Side-chain edits in a nanobody designed against RelE

The target is RelE, the toxin of a bacterial addiction module.

Target sequence: MRVISRKILRDFYSIPKYSDSKIPIEVWFKETSKAFWKSPSDIKEKYRNASFLKDNRIIFNIHGNKYRLIVKIHYNLQTVFIRFIGTHEQYDKIDAEVI

Starting nanobody, 124 residues: EVQLVESGGGLVQPGGSLRLSCAASGRTDNVEFVGWYRQAPGKGRELVAGINLVAGTTGYADSVKGRFTISRDNAKNTLYLQMNSLRPEDTAVYYCAFWKYEYVGGEDKIYVYWGQGTLVTVSS

Computed backbone of the complex, before any changes:
């Protein structure tokens, strides 16, 4: 799938205190970029701990429970929009259904 | 601007084969994804097969895996769908689509280009 945008991910793990997110984020990015996900079921096979919200929004756990990645997916266009990347504490301060 | 023209649809018996073509013209630079879609009567348009030109990967809907093959000829600027072992459930209007991603004015934009469609009918 096409991930839009990689810049948001790179900016996050380039912050020194979040540098341990680099390898897990790059693994997710490579896997997602090569994927052909047609429905939530395809994602659940790879990411059992992902949370599925309304409007094709998905919350991934990155590096165990330390980081949250929120995306919006358009399956018919094979596109993934990055909406949020942050720590569990930063995630608690936002509304995942609307960000 | 991109212009797409599908061809190769028709009436075929179950178990038969068809090859669809999608001729592209105009500005096809920066195309990131090419695909075949189908729309059966009373249903939404579904992705059947696609090529992610950025990742270099190809994917298929589960209903067509092993029966359909997407390919492209860059020299002819043409996308193909080889459809084998056709079933009545494959009856639909088939569309090709190309899409581009651009970062313009600080925004991420997707431009989708569709052909007019070609009818495939699988019936005895």
């Amino acid at each position: 799938m096409r991930v839009i945008s990689r810049k948001i991910l790179r900016d996050f793990y380039s912050i020194p205190k979040y540098s341990d997110s680099k390898i897990p984020i790059e693994v997710w990015f490579k896997e997602t970029s090569k994927a052909f996900w047609k429905s939530p079921s395809d994602i659940k096979e790879k990411y059992r701990n992902a949370s599925f919200l309304k409007d094709n929004r998905i919350i991934f756990n990155i590096h165990g429970n330390k980081y949250r990645l929120i995306v919006k997916i358009h399956y018919n266009l094979q596109t993934v929009f990055i909406r949020f990347i942050g720590t569990h504490e930063q995630y608690d301060k936002i509304d995942a259904e609307v960000i | 601007e991109v212009q797409l023209v599908e061809s190769g649809g028709g009436l075929v018996q179950p178990g038969g084969s068809l090859r669809l073509s999608c001729a592209a013209s105009g500005r096809t630079d920066n195309v990131e994804f090419v695909g075949w879609y189908r729309q059966a009567p009373g249903k939404g348009r579904e992705l059947v097969a696609g090529i992610n030109l950025v990742a270099g990967t190809t994917g298929y809907a589960d209903s067509v895996k092993g029966r359909f093959t997407i390919s492209r000829d860059n020299a002819k600027n043409t996308l193909y769908l080889q459809m084998n072992s056709l079933r009545p459930e494959d009856t639909a209007v088939y569309y090709c689509a190309f899409w581009k991603y651009e970062y313009v004015g600080g925004e991420d934009k997707i431009y989708v280009y569709w052909g007019q469609g070609t009818l495939v009918t699988v019936s005895s």

Both chains are numbered sequentially, without an antibody numbering scheme. The site on the target combines strand residues R2, I4, Q78, T79 and F81, helical residues S33, K34, Y75, N76 and L77, and loop residues M1, S5, F36 and K38. All structures and binding outcomes here are computational predictions, and none has been measured.

In the starting model, binder CDR1 supplies a salt bridge from E32 to target R2 and rests F33 against target Q78. CDR2 lies by target S33 and K34, while CDR3 covers target R2, I4, L77, T79 and F81. In the framework, Y37, R45 and L47 hydrogen-bond with target N76, and D62 pairs with target K38. Every edit is in the binder, and each mutant is compared with the parent, the best design up to that point.

Modeling suggests that, upon T57W, the binder loses much of its affinity for the target. In the parent, this CDR2 threonine lies against target K34. The tryptophan keeps that contact, reaches target A35, F36 and Q78, and hydrogen-bonds to the backbone of target S33. Elsewhere, binder W99 gains a contact with target T79 and binder I110 loses one. The large ring may shift how the binder sits, though the added contacts do not account for the loss.

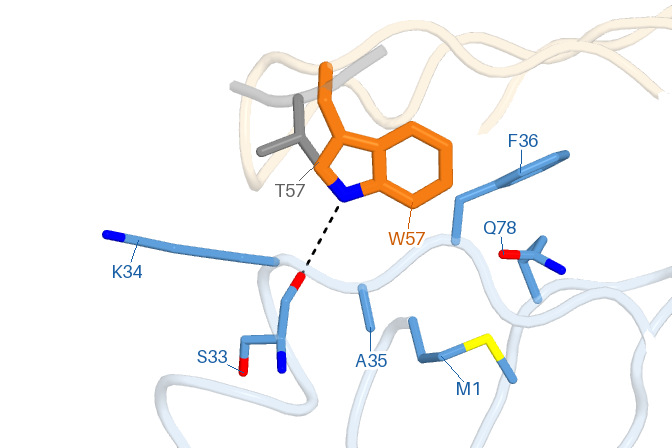
T57W near target S33, K34, A35, F36 and Q78, with the old side chain in gray, the new one in orange and target residues in blue. Throughout, dashed lines are the polar contacts of just the one model drawn; the text counts only contacts that most of the models share.

If G59E is engineered into the binder, the target is predicted to find it a far looser partner. G59, in CDR2, only grazes target F36, and with glutamate there the model cannot place the binder reliably. A charged side chain is plausibly a poor fit beside an aromatic ring, where glycine takes up almost no room.

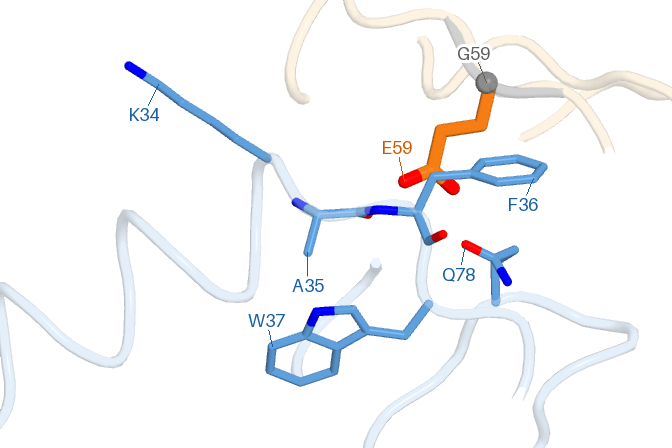
G59E laid onto the parent's pose, near target K34, A35, F36, W37 and Q78.

With Y101R, predicted binding weakens sharply. The CDR3 tyrosine lies against target R2 and I4, whereas the arginine mutant has no dependable docked structure. A positive charge next to target R2 could be repulsive, and it would offer little to the nonpolar I4.

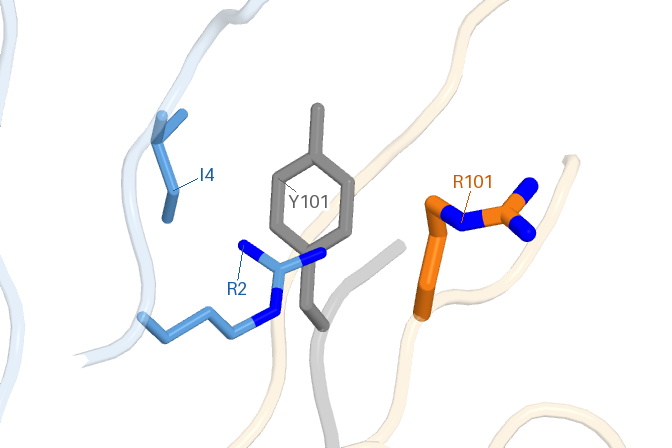
Y101R with target R2 and I4.

The next change is D108I, and the binder's computed hold on the target is much looser. D108, in CDR3, touches target I4. Isoleucine might seem a natural match for that greasy neighbor, yet the model finds no convincing arrangement of the complex. The contacts do not explain this result.

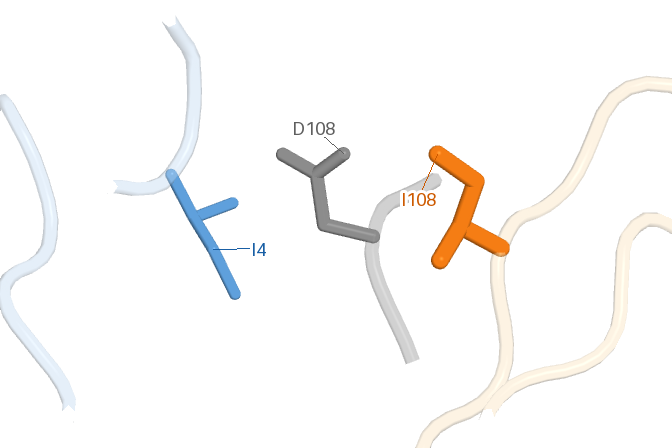
D108I laid onto the parent's pose, beside target I4.

The binder with G59D/I110V is predicted to underperform the parent by a wide margin. The first edit puts a carboxylate near target F36. The second shortens a CDR3 side chain that spans target I4, T79 and F81. The mutant's placement is uncertain, and this pair alone cannot show which edit is responsible.

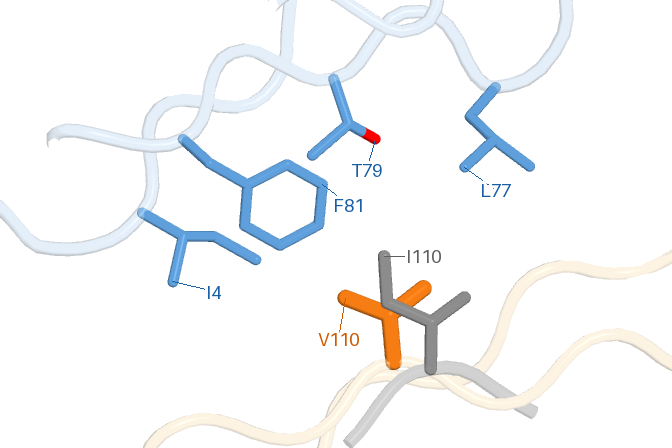
I110V with target I4, L77, T79 and F81.

Upon G59I, modeling indicates a large loss of affinity. Isoleucine is uncharged and could in principle nestle against target F36, but again no trustworthy complex emerges. Charge is therefore unlikely to be the whole problem at position 59. Limited space, or a backbone shape that favors glycine, would fit the results better.

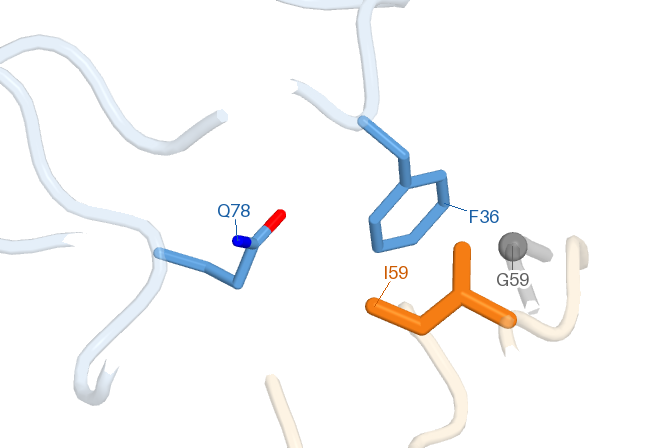
G59I with target F36 and Q78.

If G59V/Y101W is introduced, the target is expected to find the binder a much looser partner. Valine adds a branched side chain by target F36, and tryptophan enlarges the ring that meets target R2 and I4. The model does not settle on a binding mode. Since other replacements of G59 fare as badly alone, this mutant says little about the tryptophan.

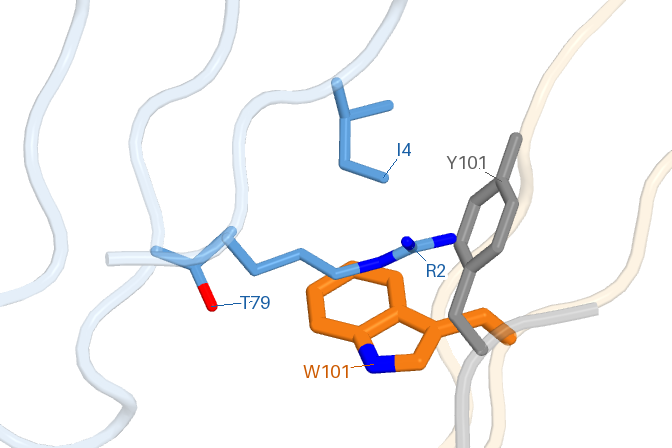
Y101W with target R2, I4 and T79.

With I110V alone, modeled binding weakens greatly. Where isoleucine reaches target I4, T79 and F81, valine merely brushes I4, and nearby binder V112 loses its contact with target L77. The edit removes just one carbon, which suggests that this largely nonpolar patch needs the full reach of isoleucine. It could also suffice to explain the G59D/I110V result.

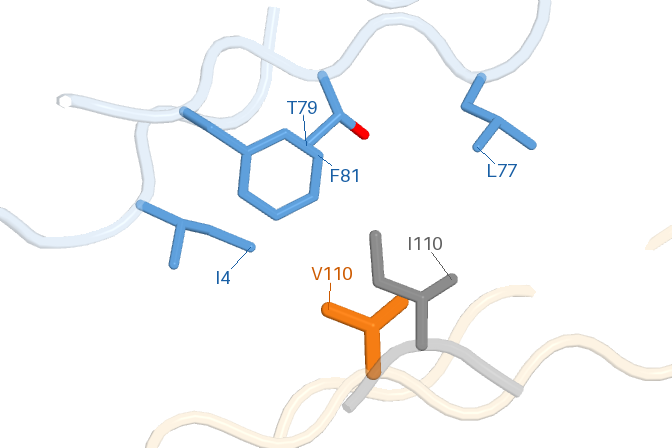
I110V on its own, with target I4, L77, T79 and F81.

For the change N52G, the predicted effect is a far looser hold on the target. The CDR2 asparagine hydrogen-bonds to the backbone of target S33. Glycine has no side chain to do so and makes the loop more flexible, and the mutant cannot be docked with any certainty.

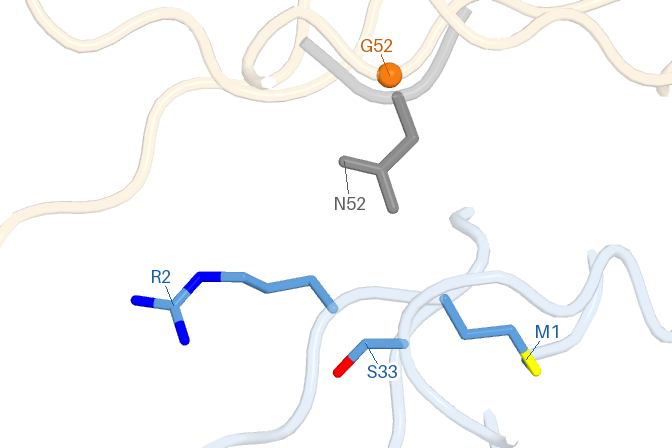
N52G laid onto the parent's pose, near target M1, R2 and S33.

The binder with N52L falls far short of the parent in the prediction. Leucine is close to asparagine in size but lacks the amide that bonds to target S33, and the complex is again poorly defined. Together, the two substitutions suggest that the polar group matters in this parent, either for that bond or for the shape of CDR2.

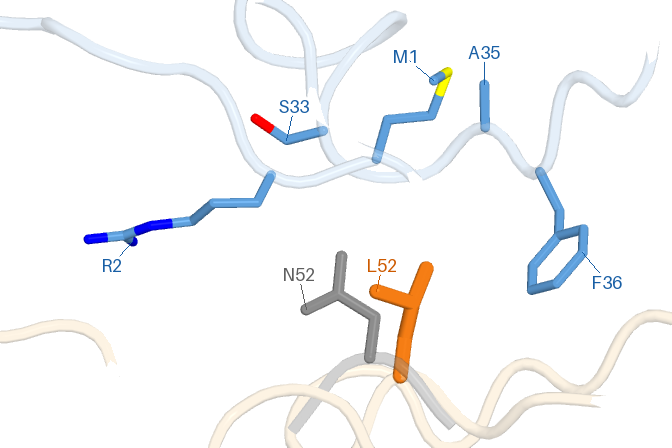
N52L with target M1, R2, S33, A35 and F36.

Modeling suggests that, upon G50L/W99V, the binder gains affinity for the target. In CDR2, G50 only skims target F36, whereas leucine lies against both F36 and Q78. In CDR3, W99 contacts target R2 and L77 and hydrogen-bonds to the L77 backbone, whereas valine makes no lasting contact. Binder F33 picks up target M1 and R2, and binder D62 adds packing against target K38. Binder L47 loses target Q78, and binder I110 loses target T79. Either edit could be behind the gain, and both are carried forward in the new parent.

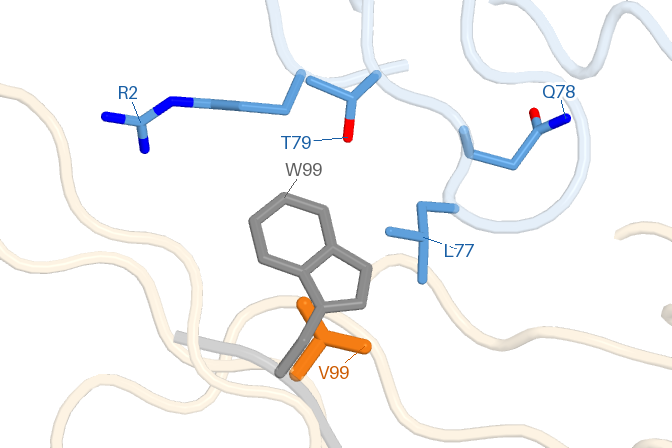
W99V with target R2, L77, Q78 and T79.

If L50G is engineered into this parent, the target is predicted to find it a tighter partner. Restoring glycine gives up the leucine's packing against target F36 and Q78. Binder F33 trades target M1 and R2 for target F36, binder T57 gains a hydrogen bond to the backbone of target K34, and binder D62 loses its extra packing against target K38.

This mutant becomes the parent. It differs from the start only by W99V, so that edit improves predicted binding by itself, and leucine at position 50 is a cost alongside it. Binder Y101 now hydrogen-bonds to target T79 and to the backbone of target L77, which W99 originally engaged. One reading is that removing the bulky tryptophan lets its neighbors settle more closely against the target.

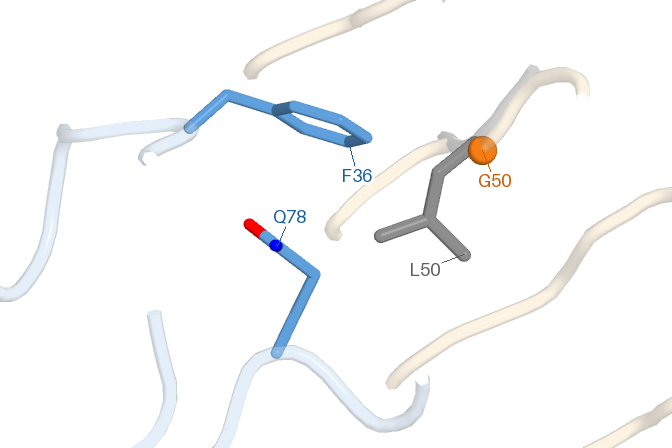
L50G with target F36 and Q78.

With G59L/Y101E, computed binding weakens drastically. Leucine adds bulk near target F36, and glutamate replaces the tyrosine that lies against target R2 and I4 and bonds to L77 and T79. Glutamate could in theory pair with target R2, but the model yields no reliable complex in which to see this. The effects of the two edits cannot be separated.

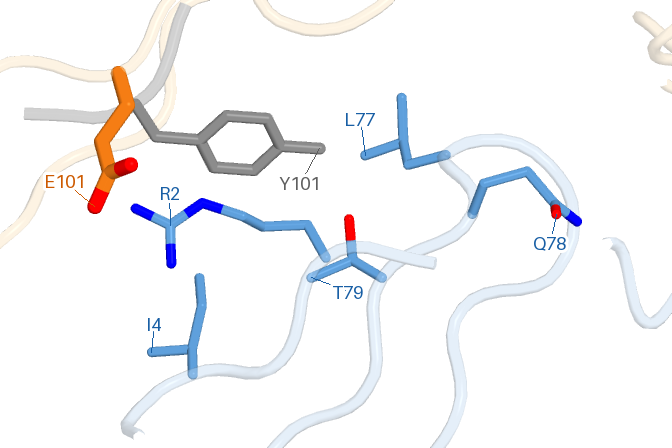
Y101E laid onto the parent's pose, near target R2, I4, L77, Q78 and T79.

The change Y101P/D108F leaves the binder's predicted hold about the same, neither tighter nor looser. Proline loses the tyrosine's hydrogen bonds and is only in marginal contact with target R2 and I4. Phenylalanine takes over the aspartate's contact with target I4, while binder I110 loses its own. The new ring may compensate for the lost one, although neither edit is tested alone. Thus neither Y101 nor a charge at position 108 appears indispensable here. The parent is kept.

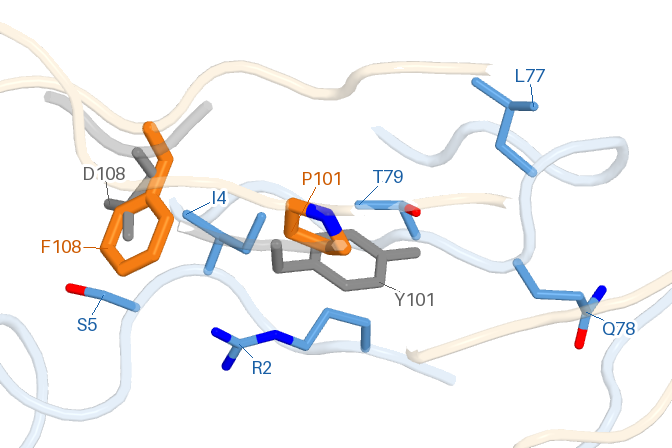
Y101P/D108F with target R2, I4, S5, L77, Q78 and T79.

The binder with V99Y/V104I is expected to underperform the parent badly. Tyrosine at 99 reaches target L77, which valine does not, while CDR3 position 104 has no persistent target contact with either side chain. Binder Y101 loses its bond to the backbone of target L77. Binder N52 regains its bond to target S33, and binder A55 meets target K34. An aromatic residue at 99 may crowd Y101, consistent with the benefit of W99V, but a contribution from V104I cannot be excluded.

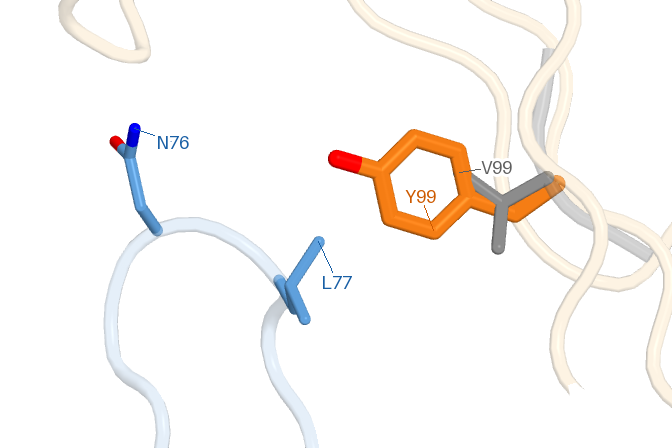
V99Y with target N76 and L77.

Upon T57I/G59W, the binder loses a great deal of modeled affinity. Isoleucine still touches target K34 but lacks the threonine's hydrogen bond to its backbone. Tryptophan rests against target F36, and binder Y101 adds packing with target T79. In the framework, however, L47 loses both its packing and its backbone hydrogen bond with target N76, and D62 loses its salt bridge to target K38. The added bulk may lever the framework away, though neither edit is isolated.

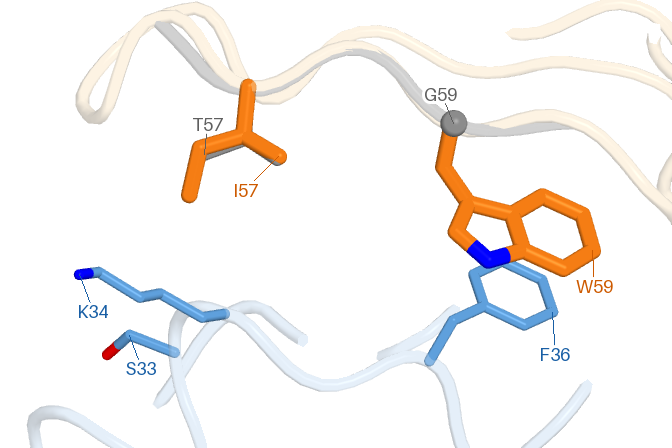
T57I/G59W with the parent laid onto the mutant's pose, near target S33, K34 and F36.

If G59I is engineered into the current parent, the target is predicted to find it a far looser partner. As in the starting design, replacing the glycine beside target F36 leaves the binder without a well-defined position. W99V evidently does not make this site tolerant of isoleucine.

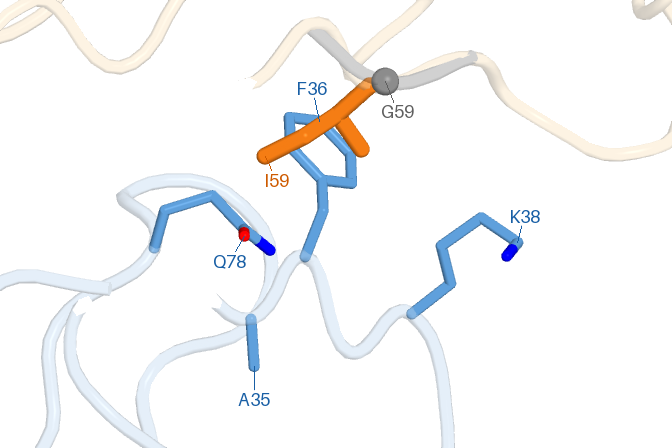
G59I laid onto the current parent's pose, near target A35, F36, K38 and Q78.

The best design overall is the starting nanobody with W99V alone. Its interface is modeled with confidence, and its predicted binding is far better than that of the start.

Final sequence: EVQLVESGGGLVQPGGSLRLSCAASGRTDNVEFVGWYRQAPGKGRELVAGINLVAGTTGYADSVKGRFTISRDNAKNTLYLQMNSLRPEDTAVYYCAFVKYEYVGGEDKIYVYWGQGTLVTVSS

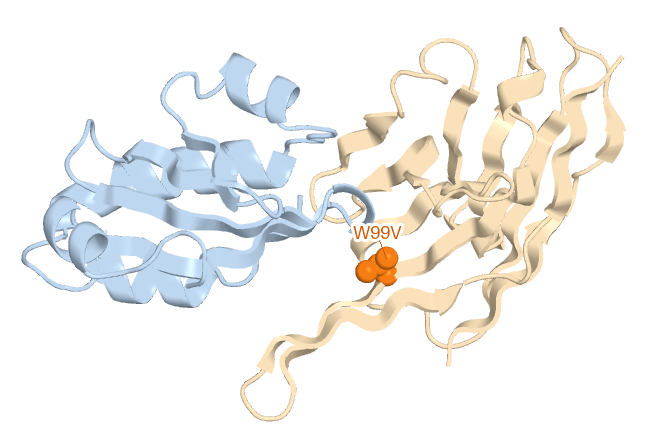
The final complex, with the target in pale blue, the binder in pale orange and the edited side chain, V99, as orange spheres.

The predictions favor a binder that covers the target's strands with nonpolar side chains and anchors itself through polar contacts nearby. Binder I110 meets target I4 and F81, and shortening it to valine is costly. V112 covers target L77, F33 lies against target F36 and Q78, and T57 bonds to the backbone of target K34. Salt bridges run from binder E32 to target R2 and from binder D62 to target K38, while Y37, R45 and L47 hold target N76. Of these residues, only I110 and T57 are tested by edits.

Tyrosine suits binder position 101, where it lies against target R2 and I4 and bonds to L77 and T79. Arginine there and isoleucine at 108 are each disfavored in the starting design, although Y101P/D108F is tolerated once V99 is present. Asparagine at 52 is preferred to glycine or leucine, even though its bond to target S33 is absent from the final model.

Above all, the predictions favor small side chains at several binder positions: valine rather than an aromatic at 99, glycine rather than leucine at 50, threonine rather than tryptophan at 57, and glycine at 59, where every mutant carrying a replacement fares far worse. Added bulk facing target F36 is best avoided, even when it creates new contacts.